# Designing a nanobody against CbpM, round by round

The target is CbpM, a small chaperone modulatory protein from Pseudomonadota. The starting binder, a nanobody (VHH), sits against a helical surface where hydrophobic side chains lie beside histidines and charged residues. All structures here are computed, and every verdict on binding comes from a prediction rather than a measurement.

Target sequence: MKIELTEVLWIDQYQELSLADLAKLSGLSETELSELVDCDAIVPVNTNSAEWIFDAGCLVMAKTACRLRNDFELDTQGLSVALTLITQIHDLETQLHDLRAQLSGRIF

Starting nanobody: QVQLQESGGGLVAAGGSLRLSCAASGNTDSIGPMGWYRQAPGKERELVASIARLGFPNYADSVKGRFTISRDNAKNTVYLAMASLKPEDTAVYYCAATSIPWLVLNYLEEDDVSYWGQGTQVTVSS

Numbering runs sequentially along each chain and follows no antibody scheme. Substitutions are always on the binder, and each round builds on the best design so far, the current lead.

At the start, the binder's CDR2 loop rests F56 against target T64 and I86, while the G55 backbone hydrogen-bonds to target R67. CDR3 lies along the target helix spanning I86 to R100, with the backbone of binder L103, V104 and L105 hydrogen-bonded to target E93.

## Round 1

L54I, G55R and L103Y together likely make a much looser binder than the starting design. The variant has no reliable pose, so only the old contacts offer clues. G55R puts a positive charge where glycine meets target R67, and L103Y puts a polar-tipped ring where leucine packs against target I89. Either could hurt, as could reshaping L54, which grazes R67.

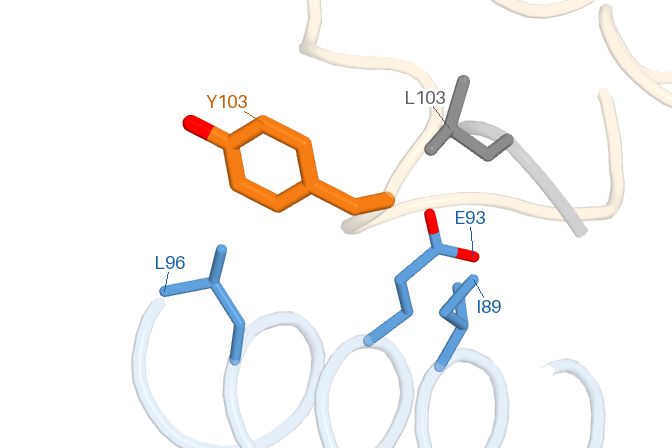
L103Y laid onto the starting pose near target I89, E93 and L96, with the old side chain gray, the new one orange and target residues blue. Dashes in these pictures mark polar contacts in a single prediction; some don't hold up in repeat predictions, and the text doesn't count them.

## Round 2

With E109D, predicted binding holds steady. This CDR3 residue keeps its negative charge and gets one carbon shorter. The pose shifts, but both versions only brush target H97, which suggests that length matters little here. The starting design remains the current lead.

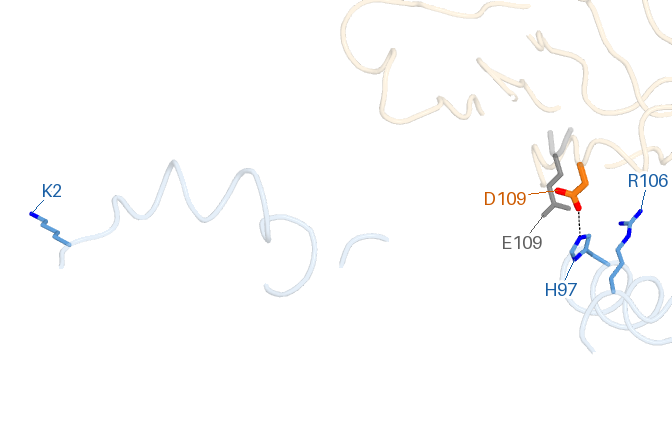
E109D with target K2, H97 and R106.

## Round 3

Following L54R, the binder is expected to bind far more weakly. The leucine only grazes target R67, and the variant cannot be placed with confidence. Repulsion between the arginines is conceivable, but such a faint original contact doesn't explain so large a drop.

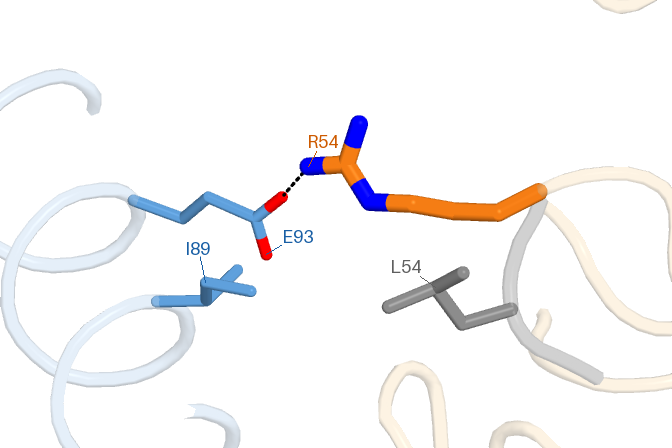
L54R with target I89 and E93.

## Round 4

F56Y, L103F, L105F and Y107W put predicted binding down against the current lead. All enlarge side chains that already touch the target: F56 at T64 and I86, L103 at I89, L105 at E93, and Y107 at H97. Crowding is a reasonable guess, though there is no dependable pose to check it against.

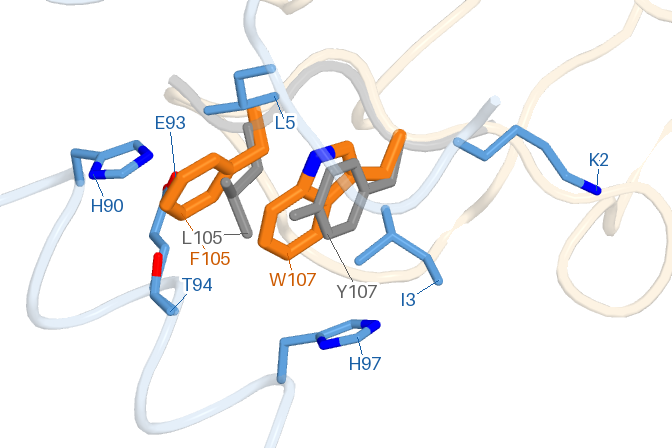
L105F and Y107W laid onto the lead's pose near target H90, E93, T94 and H97.

## Round 5

With L103R, the modelled association seems to deteriorate sharply, and no convincing pose remains. Leucine gives target I89 a compact hydrophobic partner while its backbone bonds to target E93. Arginine might look attractive so near a glutamate, but a long, charged side chain is probably a poor replacement for that packing.

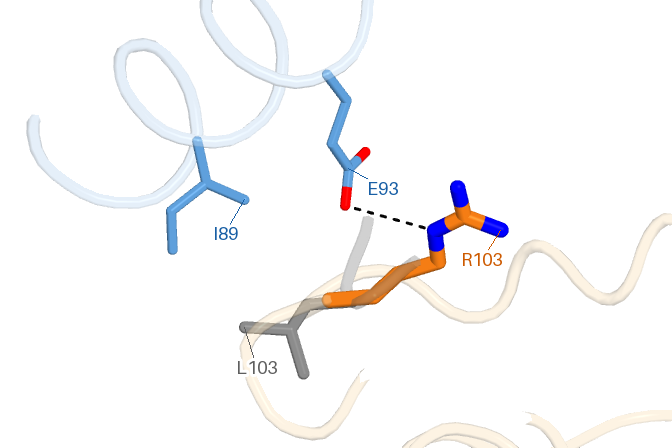
L103R with target I89 and E93.

## Round 6

L105I likely makes the binder much looser than the current lead. L105 lies against target E93 and hydrogen-bonds to it through the backbone, whereas the isoleucine variant has no well-defined pose. The two residues are isomers, so shape is the suspect: isoleucine branches right beside the backbone and may disturb this stretch of loop.

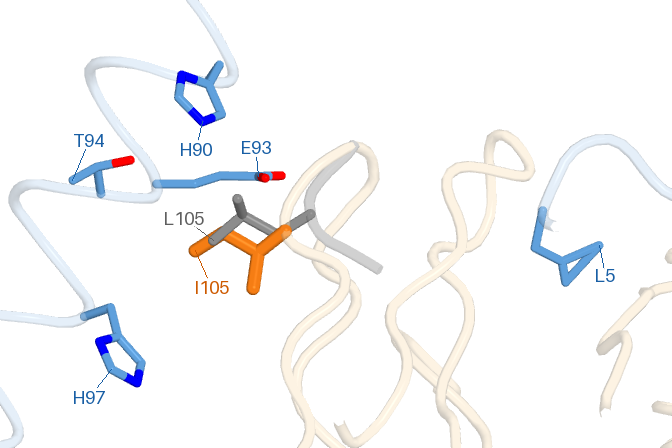
L105I with target L5, H90, E93, T94 and H97.

## Round 7

With L103F, V104R, L108R and E109L, predicted binding weakens severely and the pose becomes uncertain. V104 nestles among target I86, I89 and H90, where arginine would be an awkward fit. But L103 also grows, and the charges change at peripheral positions 108 and 109, so the blame can't be assigned.

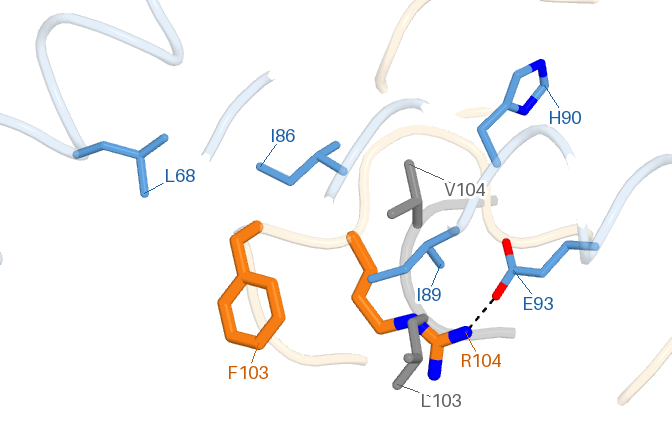
V104R and L103F with target L68, I86, I89, H90 and E93.

## Round 8

Following L54Y, Y59W and Y107F, the binder is predicted to bind much more weakly. CDR2 gains bulk at L54, which skims target R67, and at Y59, which has no stable contact. Y107, lying against target H97, loses its hydroxyl. No trustworthy pose emerges, and the old contacts don't identify a cause.

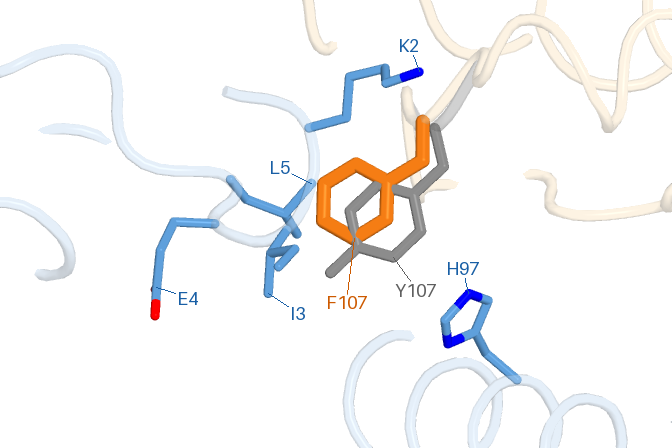
Y107F laid onto the lead's pose near target K2, I3, E4, L5 and H97.

## Round 9

Y59D, N106A, Y107F and E110L send computed binding far below the current lead, again without a reliable pose. Of these positions, only Y107 consistently touches the target, at H97. Y107F also appears in round 8 but is never tested alone, and the other substitutions could act through loop shape.

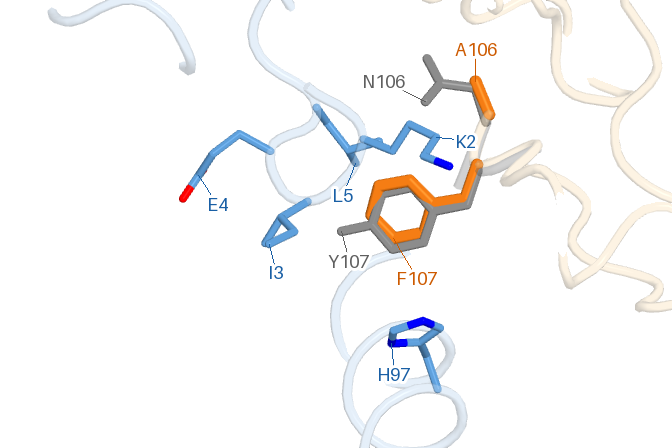
Y107F and N106A laid onto the lead's pose near target K2, I3, E4, L5 and H97.

## Round 10

With W102Y, V104T, Y107V and E109D, the modelled association seems to improve. This variant becomes the current lead, carrying all four forward.

W102 packed against target E93, L96 and H97. Tyrosine keeps the E93 contact and hydrogen-bonds to H97. At 104, threonine is about the size of valine but has a hydroxyl. It gives up packing on target I86 and I89, adds hydrogen bonds to H90 and E93, and keeps the backbone bond. V107 still reaches H97, D109 still brushes it, and in the shifted pose binder L54 meets target I86.

Better pairing with this polar helix face is a plausible explanation, though no single substitution can take the credit.

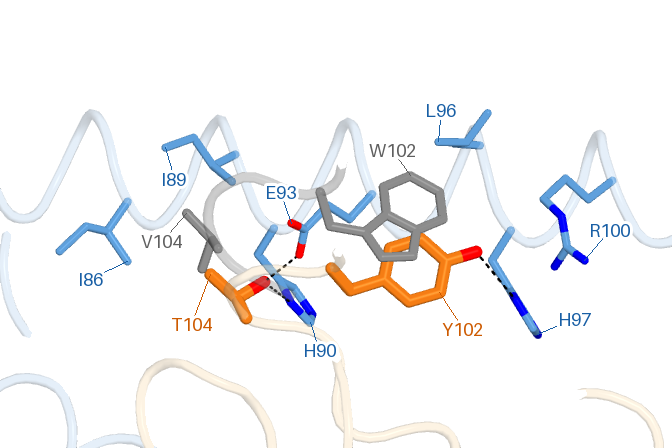
V104T and W102Y with target I86, I89, H90, E93, L96, H97 and R100.

## Round 11

Y59F, I100K and Y102V likely make the binder looser than the current lead. Binder I100 packs against target R100, and lysine brings a like charge close to that arginine. V102 still touches target E93 but cannot make tyrosine's hydrogen bond to H97, and binder L103 loses its packing on target I89. These costs apparently outweigh a new contact between F59 and target D12.

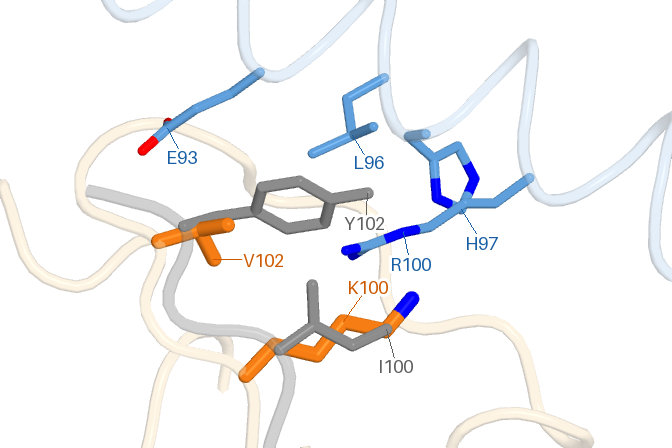
Y102V and I100K with target E93, L96, H97 and R100.

## Round 12

With A52S, predicted binding improves, giving a new current lead. Neither alanine nor serine at this CDR2 position makes steady contact with the target, yet a salt bridge appears elsewhere, between binder D112 and target R106. The added hydroxyl may influence how the loops sit, but local contacts don't explain the gain.

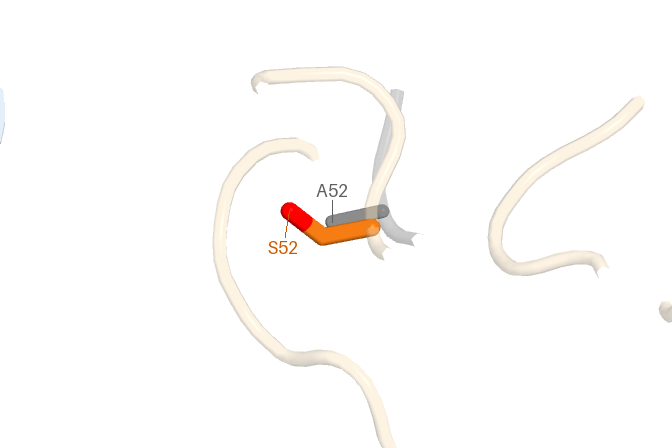
A52S, with no target residue close enough to be drawn.

## Round 13

Following F56Y, Y102L, D109E and D112E, the binder is expected to bind far more weakly. In the current lead, F56 rests on target G57, V60 and M61, and tyrosine loses the M61 contact. L102 keeps target E93 but loses both the packing and the hydrogen bond at H97.

The longer acids also lose their salt bridges, from binder 109 to target R106 and from binder 112 to target R100 and R106. Keeping a charge evidently doesn't guarantee keeping its partner, although which loss matters most is unresolved.

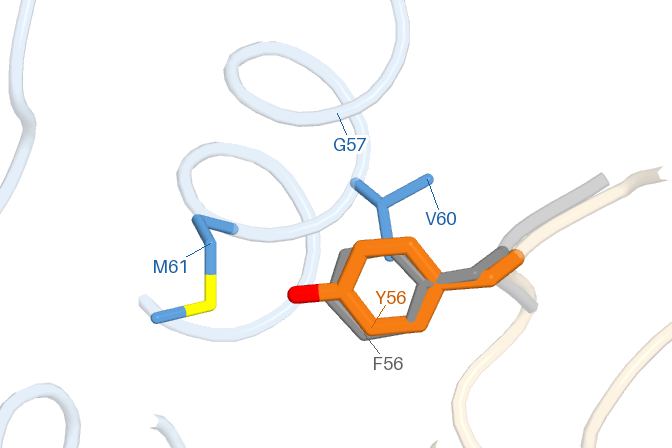
F56Y with target G57, V60 and M61.

## Round 14

F56L, P101Y, Y102H and V107L put predicted binding well below the current lead, with no credible pose. They remove the ring on the target's G57, V60 and M61 patch, replace a loop-stiffening proline beside target E93, and change the residues at 102 and 107 that contact H97. Any of these could contribute.

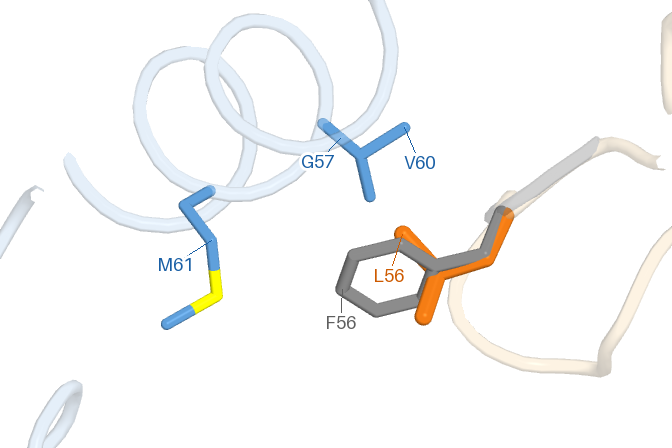
F56L laid onto the lead's pose near target G57, V60 and M61.

## Round 15

With G55V, L103R and L105T, the computed association seems to deteriorate badly, and the binder has no settled pose. G55, just touching target V60, gains a side chain. L103R, costly alone in round 5, again replaces the partner of target I89. Threonine at 105, against target E93 and H97, branches beside the backbone as isoleucine does in round 6, so it may share that problem.

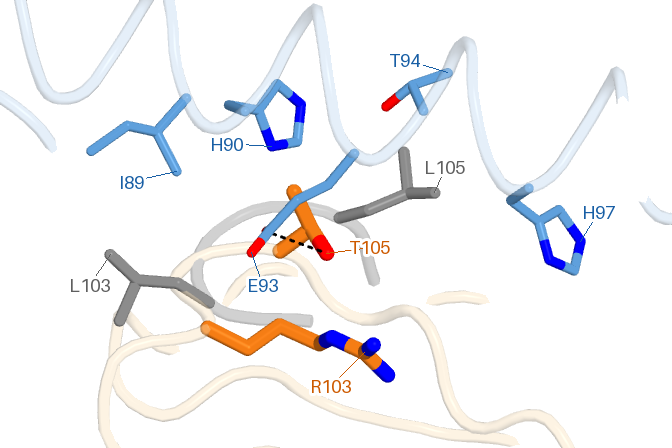
L105T and L103R with target I89, H90, E93, T94 and H97.

## Round 16

Y59I, T98S and D112N likely make the binder tighter than the current lead, and all three are carried forward. Where Y59 had no steady contact, isoleucine packs against target Y14. The pose shifts, bringing binder P57 onto target Q13 and A56, and framework K64 onto Y14. Position 98 has no consistent contact before or after.

N112 gives up the salt bridges to target R100 and R106 and merely grazes H97. Those bridges therefore look dispensable, and their loss needn't be what hurt in round 13. The wider footprint on the target's Q13 and Y14 loop may more than compensate.

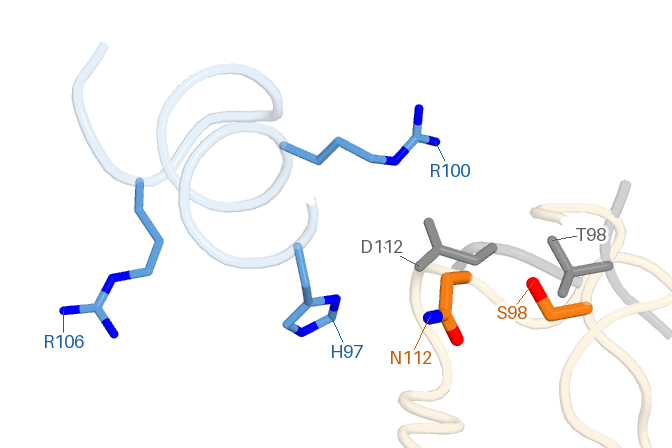
D112N and T98S with target H97, R100 and R106.

## Round 17

With G55D, predicted binding weakens sharply. Aspartate only skims target V60 and R67, with no salt bridge to the arginine. Meanwhile the pose moves, binder P57 leaves target Q13 and A56, and I59 leaves Y14. Glycine probably allows a backbone shape or close approach that CDR2 needs, which also fits the poor results for variants carrying arginine or valine here.

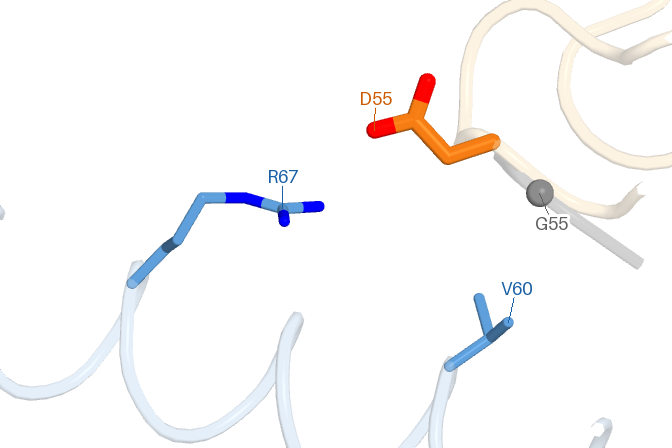
G55D with target V60 and R67.

## Round 18

Following F56Y, L103F and T104V, the binder is predicted to bind much more weakly. Y56 retains phenylalanine's contacts. F103 keeps its backbone bond to target E93 but loses I89, while V104 picks up I89 and forfeits the hydroxyl's hydrogen bonds to H90 and E93.

In the shifted pose, binder L54 trades target I86 for V60 and L105 gains H90, but binder P57 and I69 both lose target Q13. The new packing seems a poor exchange for what is lost.

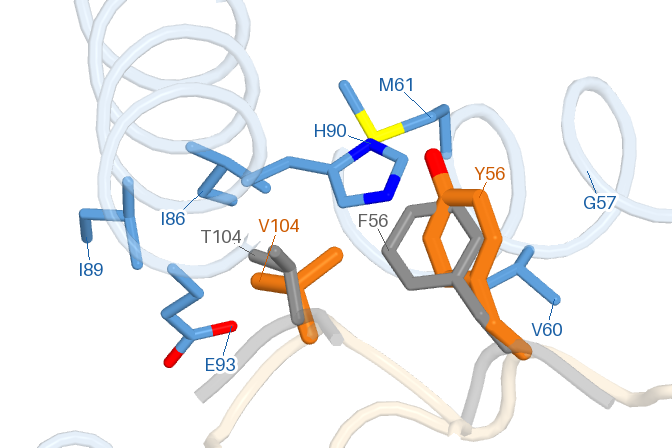
T104V and F56Y with target G57, V60, M61, I86, I89, H90 and E93.

## Round 19

P101L, T104V, V107Y and N112E leave predicted binding far below the current lead, and the pose is unreliable. Valine again removes the hydroxyl that bonds to target H90 and E93. The other substitutions replace the proline beside E93 and put a ring and an acid near H97. V104 and Y107 both work in the starting pose, so their effect may depend on their neighbours.

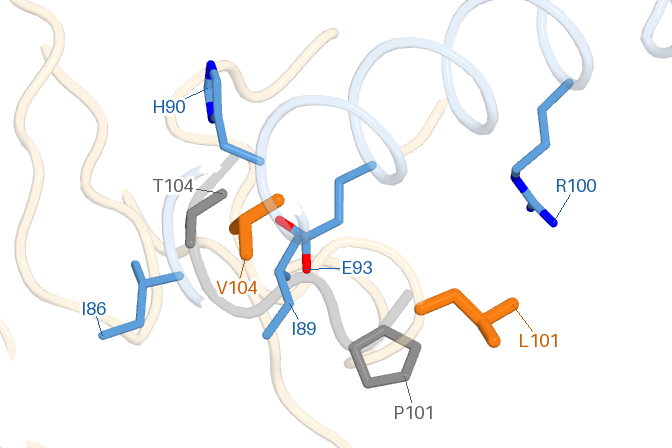
T104V and P101L laid onto the lead's pose near target I86, I89, H90, E93 and R100.

## The resulting design

The best design overall comes from round 16 and carries A52S, Y59I, T98S, W102Y, V104T, Y107V, E109D and D112N. It is predicted to bind far better than the start, with a confidently modelled interface.

Final nanobody: QVQLQESGGGLVAAGGSLRLSCAASGNTDSIGPMGWYRQAPGKERELVASISRLGFPNIADSVKGRFTISRDNAKNTVYLAMASLKPEDTAVYYCAASSIPYLTLNVLDEDNVSYWGQGTQVTVSS

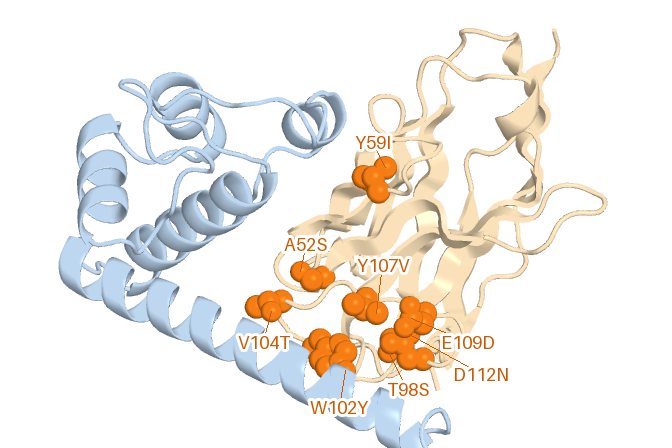
The final complex, with the target pale blue, the binder pale orange and side chains that differ from the start as orange spheres.

## What CbpM wants from a binder

The predictions favor a CDR3 whose backbone at 103 to 105 hydrogen-bonds to target E93. Leucine is preferred at 103, against target I89, and at 105, against E93 and H97. Beside them, the favored combination has tyrosine at 102 bonding to H97, threonine at 104 bonding to H90 and E93, and a compact valine at 107 against H97. Hydrophobic I100 rests on target R100.

In CDR2, they favor serine at 52, leucine at 54 against target I86, glycine at 55, and phenylalanine at 56 on target G57, V60 and M61. Binder P57, I59 and framework K64 extend the interface to target Q13 and Y14. Framework T68 and I69 add hydrogen bonds to the target's I11 backbone and Q13, respectively.

The clearest things to avoid, each predicted to be very costly alone, are arginine at 54 or 103, aspartate at 55 and isoleucine at 105. Evidence from combined substitutions also argues against aromatics at 103, positive charge at 100, and removing the hydroxyl at 102 or 104. An acid at 112 appears optional, since predicted binding can improve without its salt bridges.